Shaping an antibody against a heavy-metal-associated domain

Let's begin with a cysteine, perched in a loop just ahead of a helix. It belongs to our target, a bacterial heavy-metal-associated domain-containing protein, and is one of the pair that such domains typically use to hold metal.

Here is the target: METLILELDGMSCGGCVASVQKILSSQAGVQSATVSLSPQQAEIQFDPAQTGRPQLVKAIEEAGYDVR

And here is the starting antibody Fv: VH: QVQLQQPGAELVKPGASVKLSCKASGYNFILHEMNWVKQRPGQGLEWIGNVFIIVDITNYNEKFKNKATLTVDTSSSTAYMQLSSLTSDDSAFYYCVRIPGSRGSYWGQGTLVTVSA VL: EIVMTQAAPSVPVTPGESVSISCRSSKSLKDSDGSTYLNWFLQRPGQSPQLLIYRLSNRASGVPDRFSGSGSETAFTLRTSRVEAEDVGVYYCMQSLGDHHTFGSGTKLELK

Predicted structure:
């Protein structure tokens, strides 16, 4: 298991946080995802054999948010 | 080529209910909030409410929480708004809207609801 | 509830002039990420609204660079230089801070 921290832009609401957290937790190989507004970030524990930064960033961007 | 497809018009009687549809295409429906907006002819825009689809969270403008019911059908990528106990004050255009985050905003063409005896 | 106020119901302009449209909010629209969640829409006659500006100053795709947005945490301005006939319509500000959203009452841009 590895930990990834992604800094995010464009989240302004509790529903946004909940949605991103659900999106990330639903990705194959993700053990946990904690999304916060202050700071705007996601902390993700994942299996590097199943997923990685490119796939996780893509999932967030498909939901309409930016990753720094 | 994000599209939100709505029927053009609905004619309904006072006291009835109507269920308006909004078919989404060109993006992943469950990843984005869906919003509904009212506009009486010649007047301004009013936000009715939204659904955060993947987490099934619905928020209502207090003015509309006893008038509108927002639902979704994820299998058909369709959002619905039911308006109840219709009166002439409910005659308006109703838009579904994917409201801006960093990726832009898209509006349906609107459904004109006419409440007439 | 965040109230959005557009004090001018209409603004007359001569083609080729610059114009500014104002909007105010009842609370700060600036969030902890440093972004200000104020958006501008244009509704041309007979059309659905379309996005012009998002998060204070970002121009939406396909919007001419003569449109710009600026402002403070509670006071906002949409400016368009060299007004063209296609710029006629009603301009709405909208706040998107939090789970609830609010539109201003609209400002109609009219050619003299």

HC and LC mark the antibody's heavy and light chains, each numbered sequentially. All structures and binding effects here are computed, not measured, and may be mistaken.

Our cysteine is target C13, and HC F52 rests against it. Nearby, HC I54 and V55 cover the helix that follows, while the LC loops meet target G10, S12 and Q40. We compare each mutant with the reference, meaning the best design so far.

We start with LC D33->E. The aspartate lies against target Q40 and hydrogen bonds to it, close to the like charge of target D9. Predicted affinity is essentially unchanged, so the reference stays. The longer glutamate reaches target P39 and the Q40 backbone. Neighbouring hydrogen bonds form, but LC S32 loses its bond to target L37, and the gains and losses may cancel.

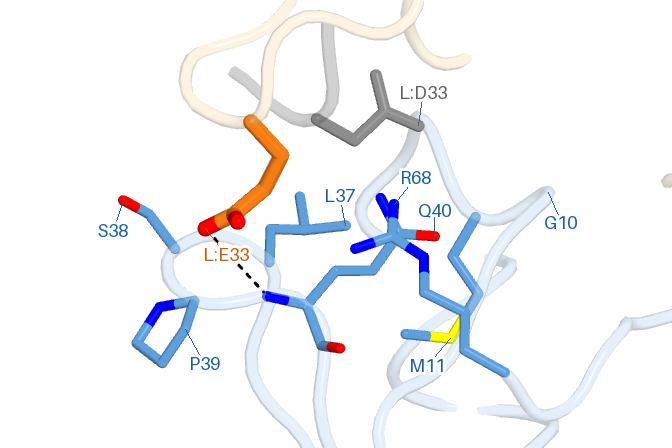
LC D33->E near target P39 and Q40, with the old side chain in gray, the new one in orange and target residues in blue. These views use one predicted model apiece and draw its polar contacts as dashes; the text counts only contacts that most of the models share.

Next come HC F52->N and HC R103->A. The phenylalanine covers target C13, G15 and C16, and the arginine forms salt bridges with target E61 and D66. This mutant ranks far worse, and the model cannot place it reliably on the target. Losing the aromatic cover, the charge pairing or both could be responsible.

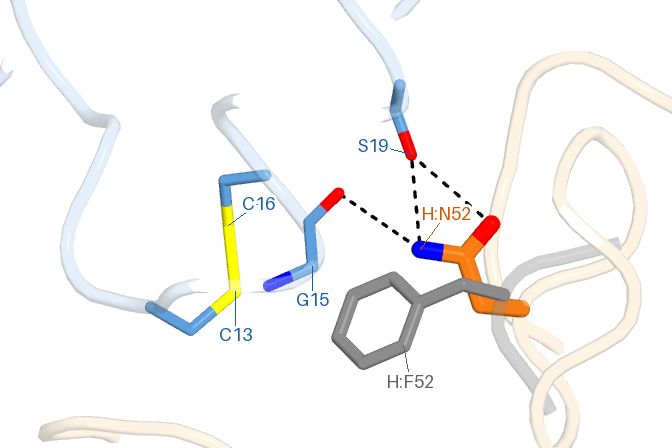
HC F52->N beside target C13, G15 and C16.

Now take LC D31->N, where the aspartate only grazes target M11, S12 and Q40. Predicted affinity increases, and this becomes the reference. The asparagine hydrogen bonds to the backbone of target M11. An amide of much the same size can donate a hydrogen bond and brings no negative charge toward this acidic loop, which probably explains the gain.

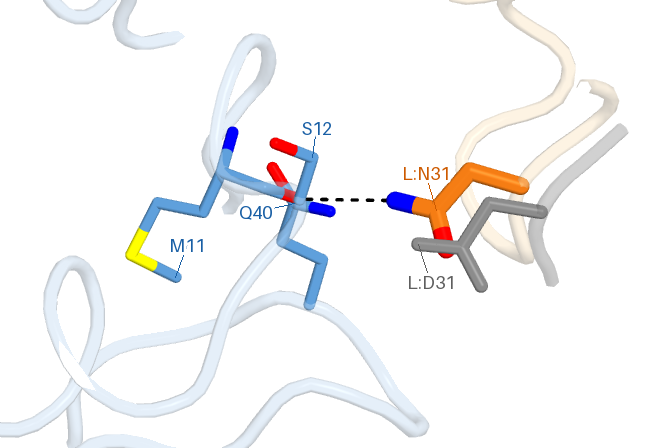
LC D31->N with target M11, S12 and Q40.

Consider LC S32->R with LC R55->P. The serine hydrogen bonds to the backbone of target L37, and the arginine pairs with target D66. Predicted binding is much weaker, with no trustworthy complex to inspect. Proline cannot keep the salt bridge and may distort its loop, while arginine may be too large for the serine's place.

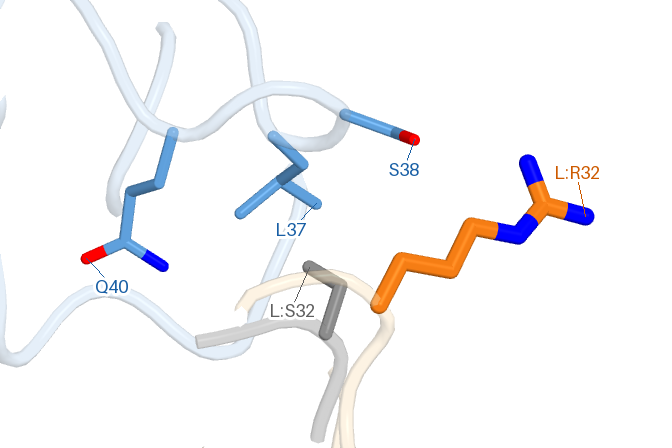
LC S32->R near target L37, S38 and Q40.

The next mutant combines LC Y37->W and LC G98->E. The tyrosine lies over target G10 and S12 and bonds to the G10 backbone, while the glycine bonds backbone to backbone with target S12. It ranks worse. Tryptophan still covers the loop, but glutamate merely brushes target C13, and LC L97 now bonds to target S12 in its place. The salt bridge from LC R55 to target D66 also goes. The added bulk may disturb a close fit.

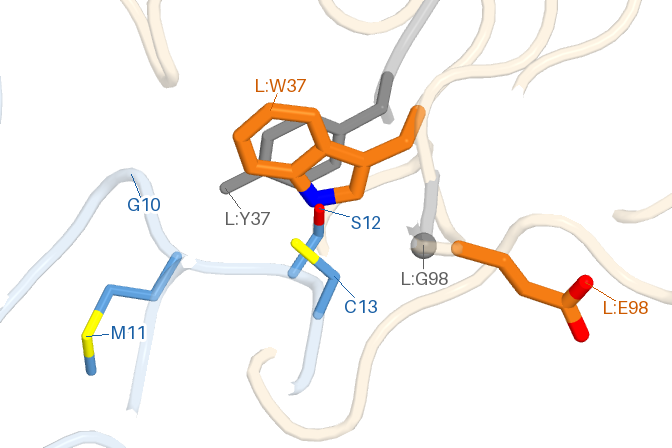
LC Y37->W and LC G98->E along target G10 through C13.

What about LC N31->S with LC Y37->T? The asparagine holds the backbone of target M11, and the tyrosine covers target G10 and S12. Predicted affinity decreases sharply. Serine finds no lasting partner, and threonine sits against target C13. Farther away, HC H32, HC F52 and LC R55 lose contacts with target E62, C16 and D66 respectively, suggesting that the whole antibody shifts.

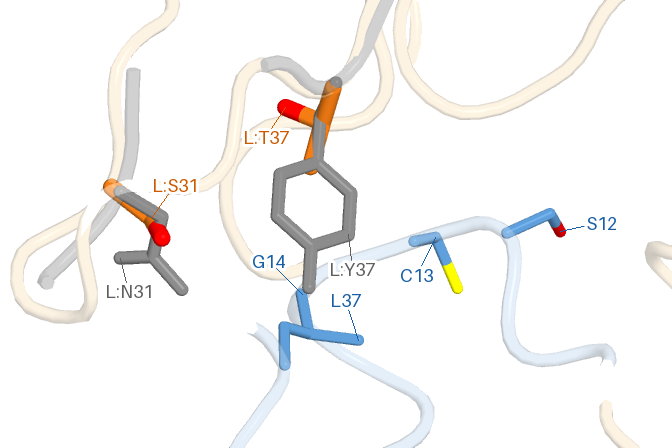
LC Y37->T and LC N31->S near target S12 and C13, with the old binder laid onto the new pose.

We turn to HC I57->T and HC G101->D. The isoleucine just skims target A18, and the glycine just reaches target G64. Together these mutations are expected to hurt a great deal. Threonine makes no stable contact and aspartate presses against target G64, which hardly explains so large a loss. Perhaps the loop needs glycine's flexibility, or the nearby target acids repel the new charge.

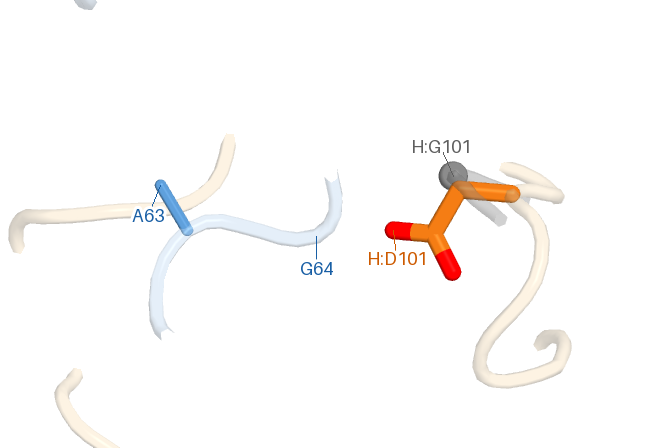
HC G101->D beside target A63 and G64.

Now we pair HC I54->E with LC D99->H. The isoleucine nestles among target S19, K22 and I23, and the aspartate hydrogen bonds to the backbone of target G14 and G15. Predicted affinity is far lower, and no dependable arrangement emerges. A charge probably suits that helical patch poorly, and histidine may be a poor substitute for an acid at the start of a helix, where backbone amides are exposed.

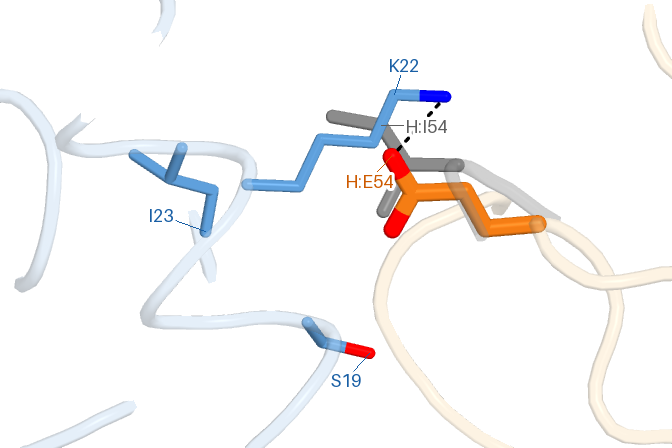
HC I54->E with target S19, K22 and I23.

At the same positions, with the same helix contacts at stake, we try HC I54->H and LC D99->Y. The mutant ranks far worse, and its placement is uncertain. Rings may fit poorly where a branched hydrocarbon and a small acid sat, though we cannot tell which mutation matters more.

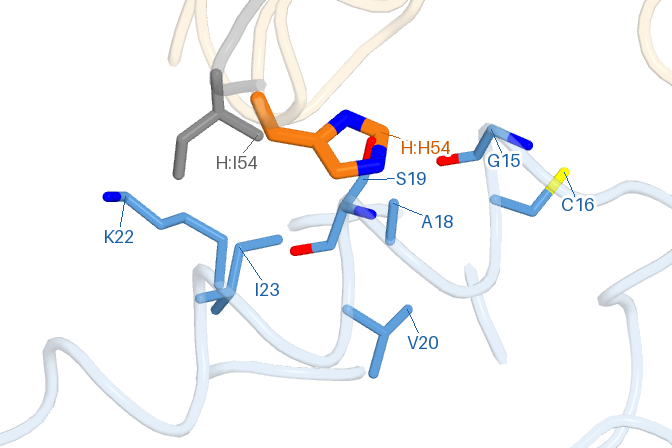
HC I54->H near target S19, K22 and I23, with the mutant laid onto the earlier design's pose.

Next is HC I99->G together with LC D33->E. The isoleucine has no lasting contact with the target. The aspartate touches target Q40 and bonds to the G10 backbone, still close to target D9. Predicted binding is stronger, and both mutations join LC N31 in the reference.

The glutamate lies along target P39 and Q40 and forms a salt bridge with target R68. Hydrogen bonds rearrange: LC S32 switches to target S38, LC S35 gains target D9, and LC N31 releases target M11. Since glutamate alone made no difference earlier, the gain may depend on the glycine reshaping its loop, or on having LC N31 alongside.

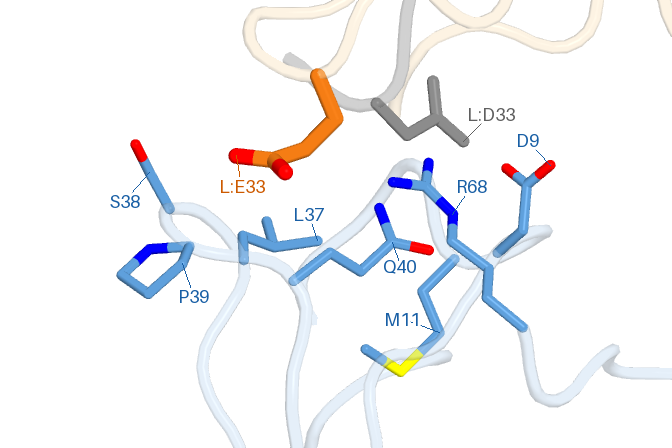
LC D33->E among target D9, P39, Q40 and R68.

Take LC K30->L with LC N31->S. The lysine has no regular target partner, and the asparagine now only brushes target M11 and Q40. The mutant ranks about the same, and we keep the reference. Neither new residue engages the target, and LC E33 loses its bridge to target R68. Apparently neither that bridge nor the asparagine is essential in this setting.

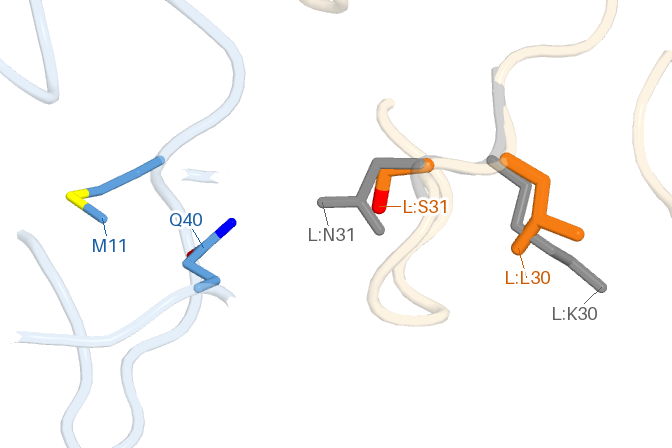
LC N31->S and LC K30->L with target M11 and Q40.

Then we have HC V55->G and LC D99->T. The valine leans on target A18 and K22, and the aspartate bonds to the backbone of target G14. Predicted affinity decreases steeply, leaving no convincing model of the complex. Glycine removes the nonpolar side chain, and threonine may not replace the acid, so either could loosen the hold on the helix.

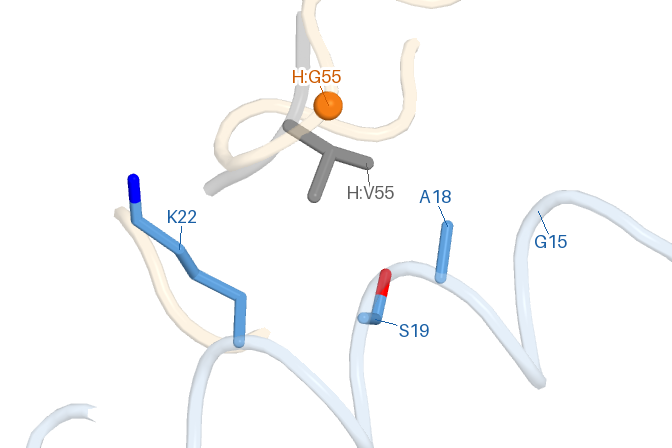
HC V55->G near target A18 and K22, with the mutant laid onto the earlier design's pose.

LC T36->I changes a threonine that has no sustained contact with the target. Predicted binding holds level, and the reference stands. LC E33 gains a bond to the backbone of target Q40, but the isoleucine itself stays out of the interface, which is probably why it matters little.

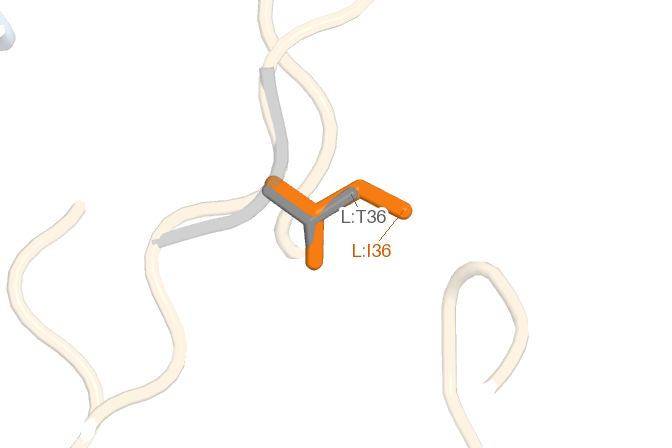
LC T36->I, with no target residue close enough to be drawn.

Now consider HC I57->L and HC G104->F. The isoleucine lightly touches target G15 and A18, while the glycine has no consistent target contact. Predicted affinity is higher, and we carry both forward. Neither new side chain settles on the target. Instead, HC P100 comes against target G64 and Y65, and HC S102 bonds to the backbone of target G10, while HC R103 gives up its bonds to the target backbone. The benefit looks indirect, perhaps through a repositioned third HC loop, and we cannot credit either mutation alone.

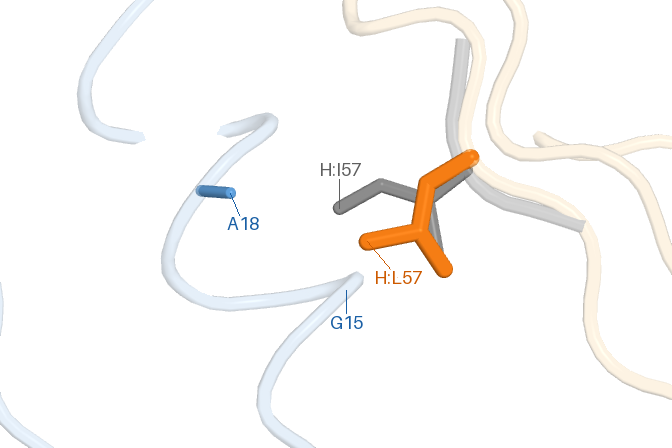
HC I57->L near target G15 and A18.

We move to HC R103->T with LC S96->G. The arginine pairs with target D66, and the serine uses its backbone to bond to target S12. This combination is expected to hurt. Glycine preserves that bond, but threonine loses touch with the target, and HC S102 no longer lies against target G10. The missing salt bridge is a plausible cause, although a looser LC loop could contribute.

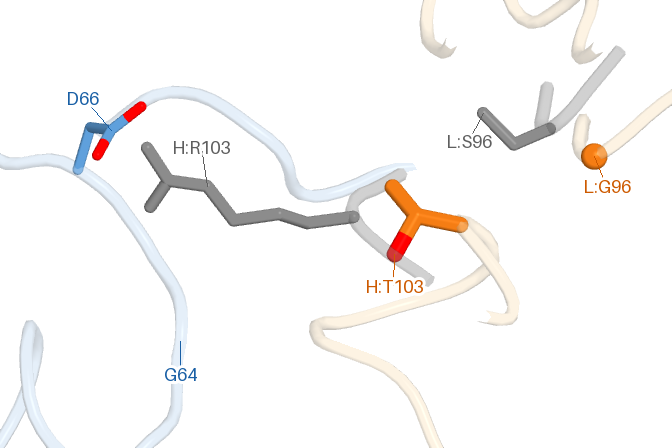
LC S96->G and HC R103->T with target G64 and D66.

Here are HC H32->W and HC F52->Y. The histidine bonds to the backbone of target E62 and touches target A63, and the phenylalanine covers target C13, G15 and C16. Predicted affinity is lower. Both new rings keep those contacts, and tryptophan even extends to target G64. However, HC L31 loses target E62 and HC S102 loses target G10, so the larger rings may displace their neighbours.

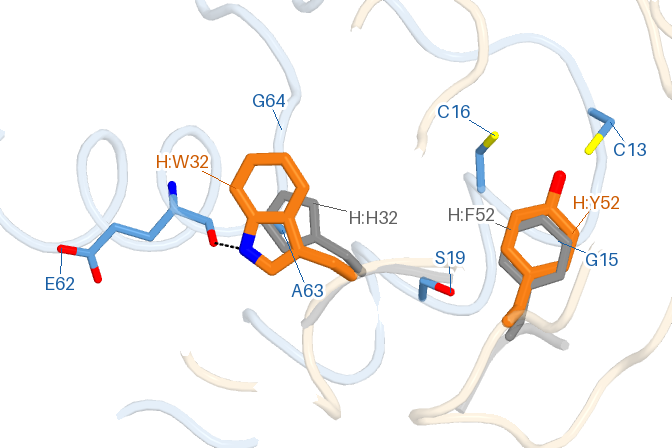
HC F52->Y and HC H32->W with target C13, C16, E62 and A63.

The best design overall therefore carries HC I57->L, I99->G and G104->F, with LC D31->N and D33->E. It ranks far better than the start, and its interface is predicted with confidence.

Here is its sequence: VH: QVQLQQPGAELVKPGASVKLSCKASGYNFILHEMNWVKQRPGQGLEWIGNVFIIVDLTNYNEKFKNKATLTVDTSSSTAYMQLSSLTSDDSAFYYCVRGPGSRFSYWGQGTLVTVSA VL: EIVMTQAAPSVPVTPGESVSISCRSSKSLKNSEGSTYLNWFLQRPGQSPQLLIYRLSNRASGVPDRFSGSGSETAFTLRTSRVEAEDVGVYYCMQSLGDHHTFGSGTKLELK

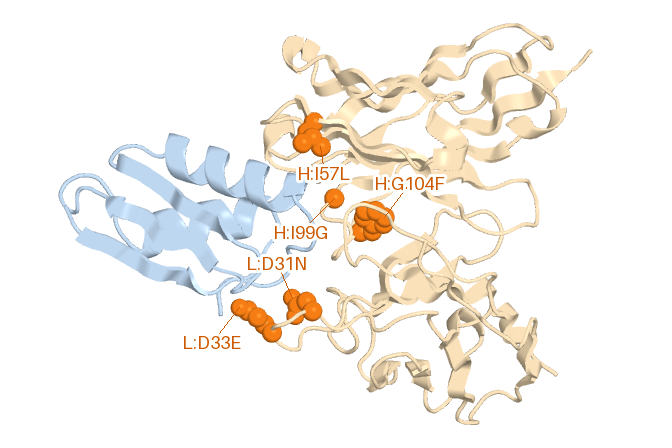
The whole final complex, with the target in pale blue, the binder in pale orange and side chains that differ from the start as orange spheres.

So what does this target want? Over its cysteines and the adjoining helix, the predictions favor nonpolar cover: phenylalanine at HC 52 and branched side chains at HC 54 and 55, with aspartate at LC 99. HC L31 and H32 meet the other helix around target E62. Along target G10 to S12, they favor tyrosine at LC 37 and backbone hydrogen bonds from small residues at LC 96 and 98. The target's acidic D9 and D66 suit arginines at LC 55 and HC 103, with a neutral residue at LC 31, while glutamate at LC 33 can reach target P39, Q40 and R68.

The predictions disfavor stripping or charging the nonpolar cover, removing those arginines, enlarging rings that already fit, and putting an acid at HC 101. Those warnings come from paired mutations, so each position's share is uncertain. Where the predictions do favor change is at the rim and in supporting loop positions, with the central side chains left in place.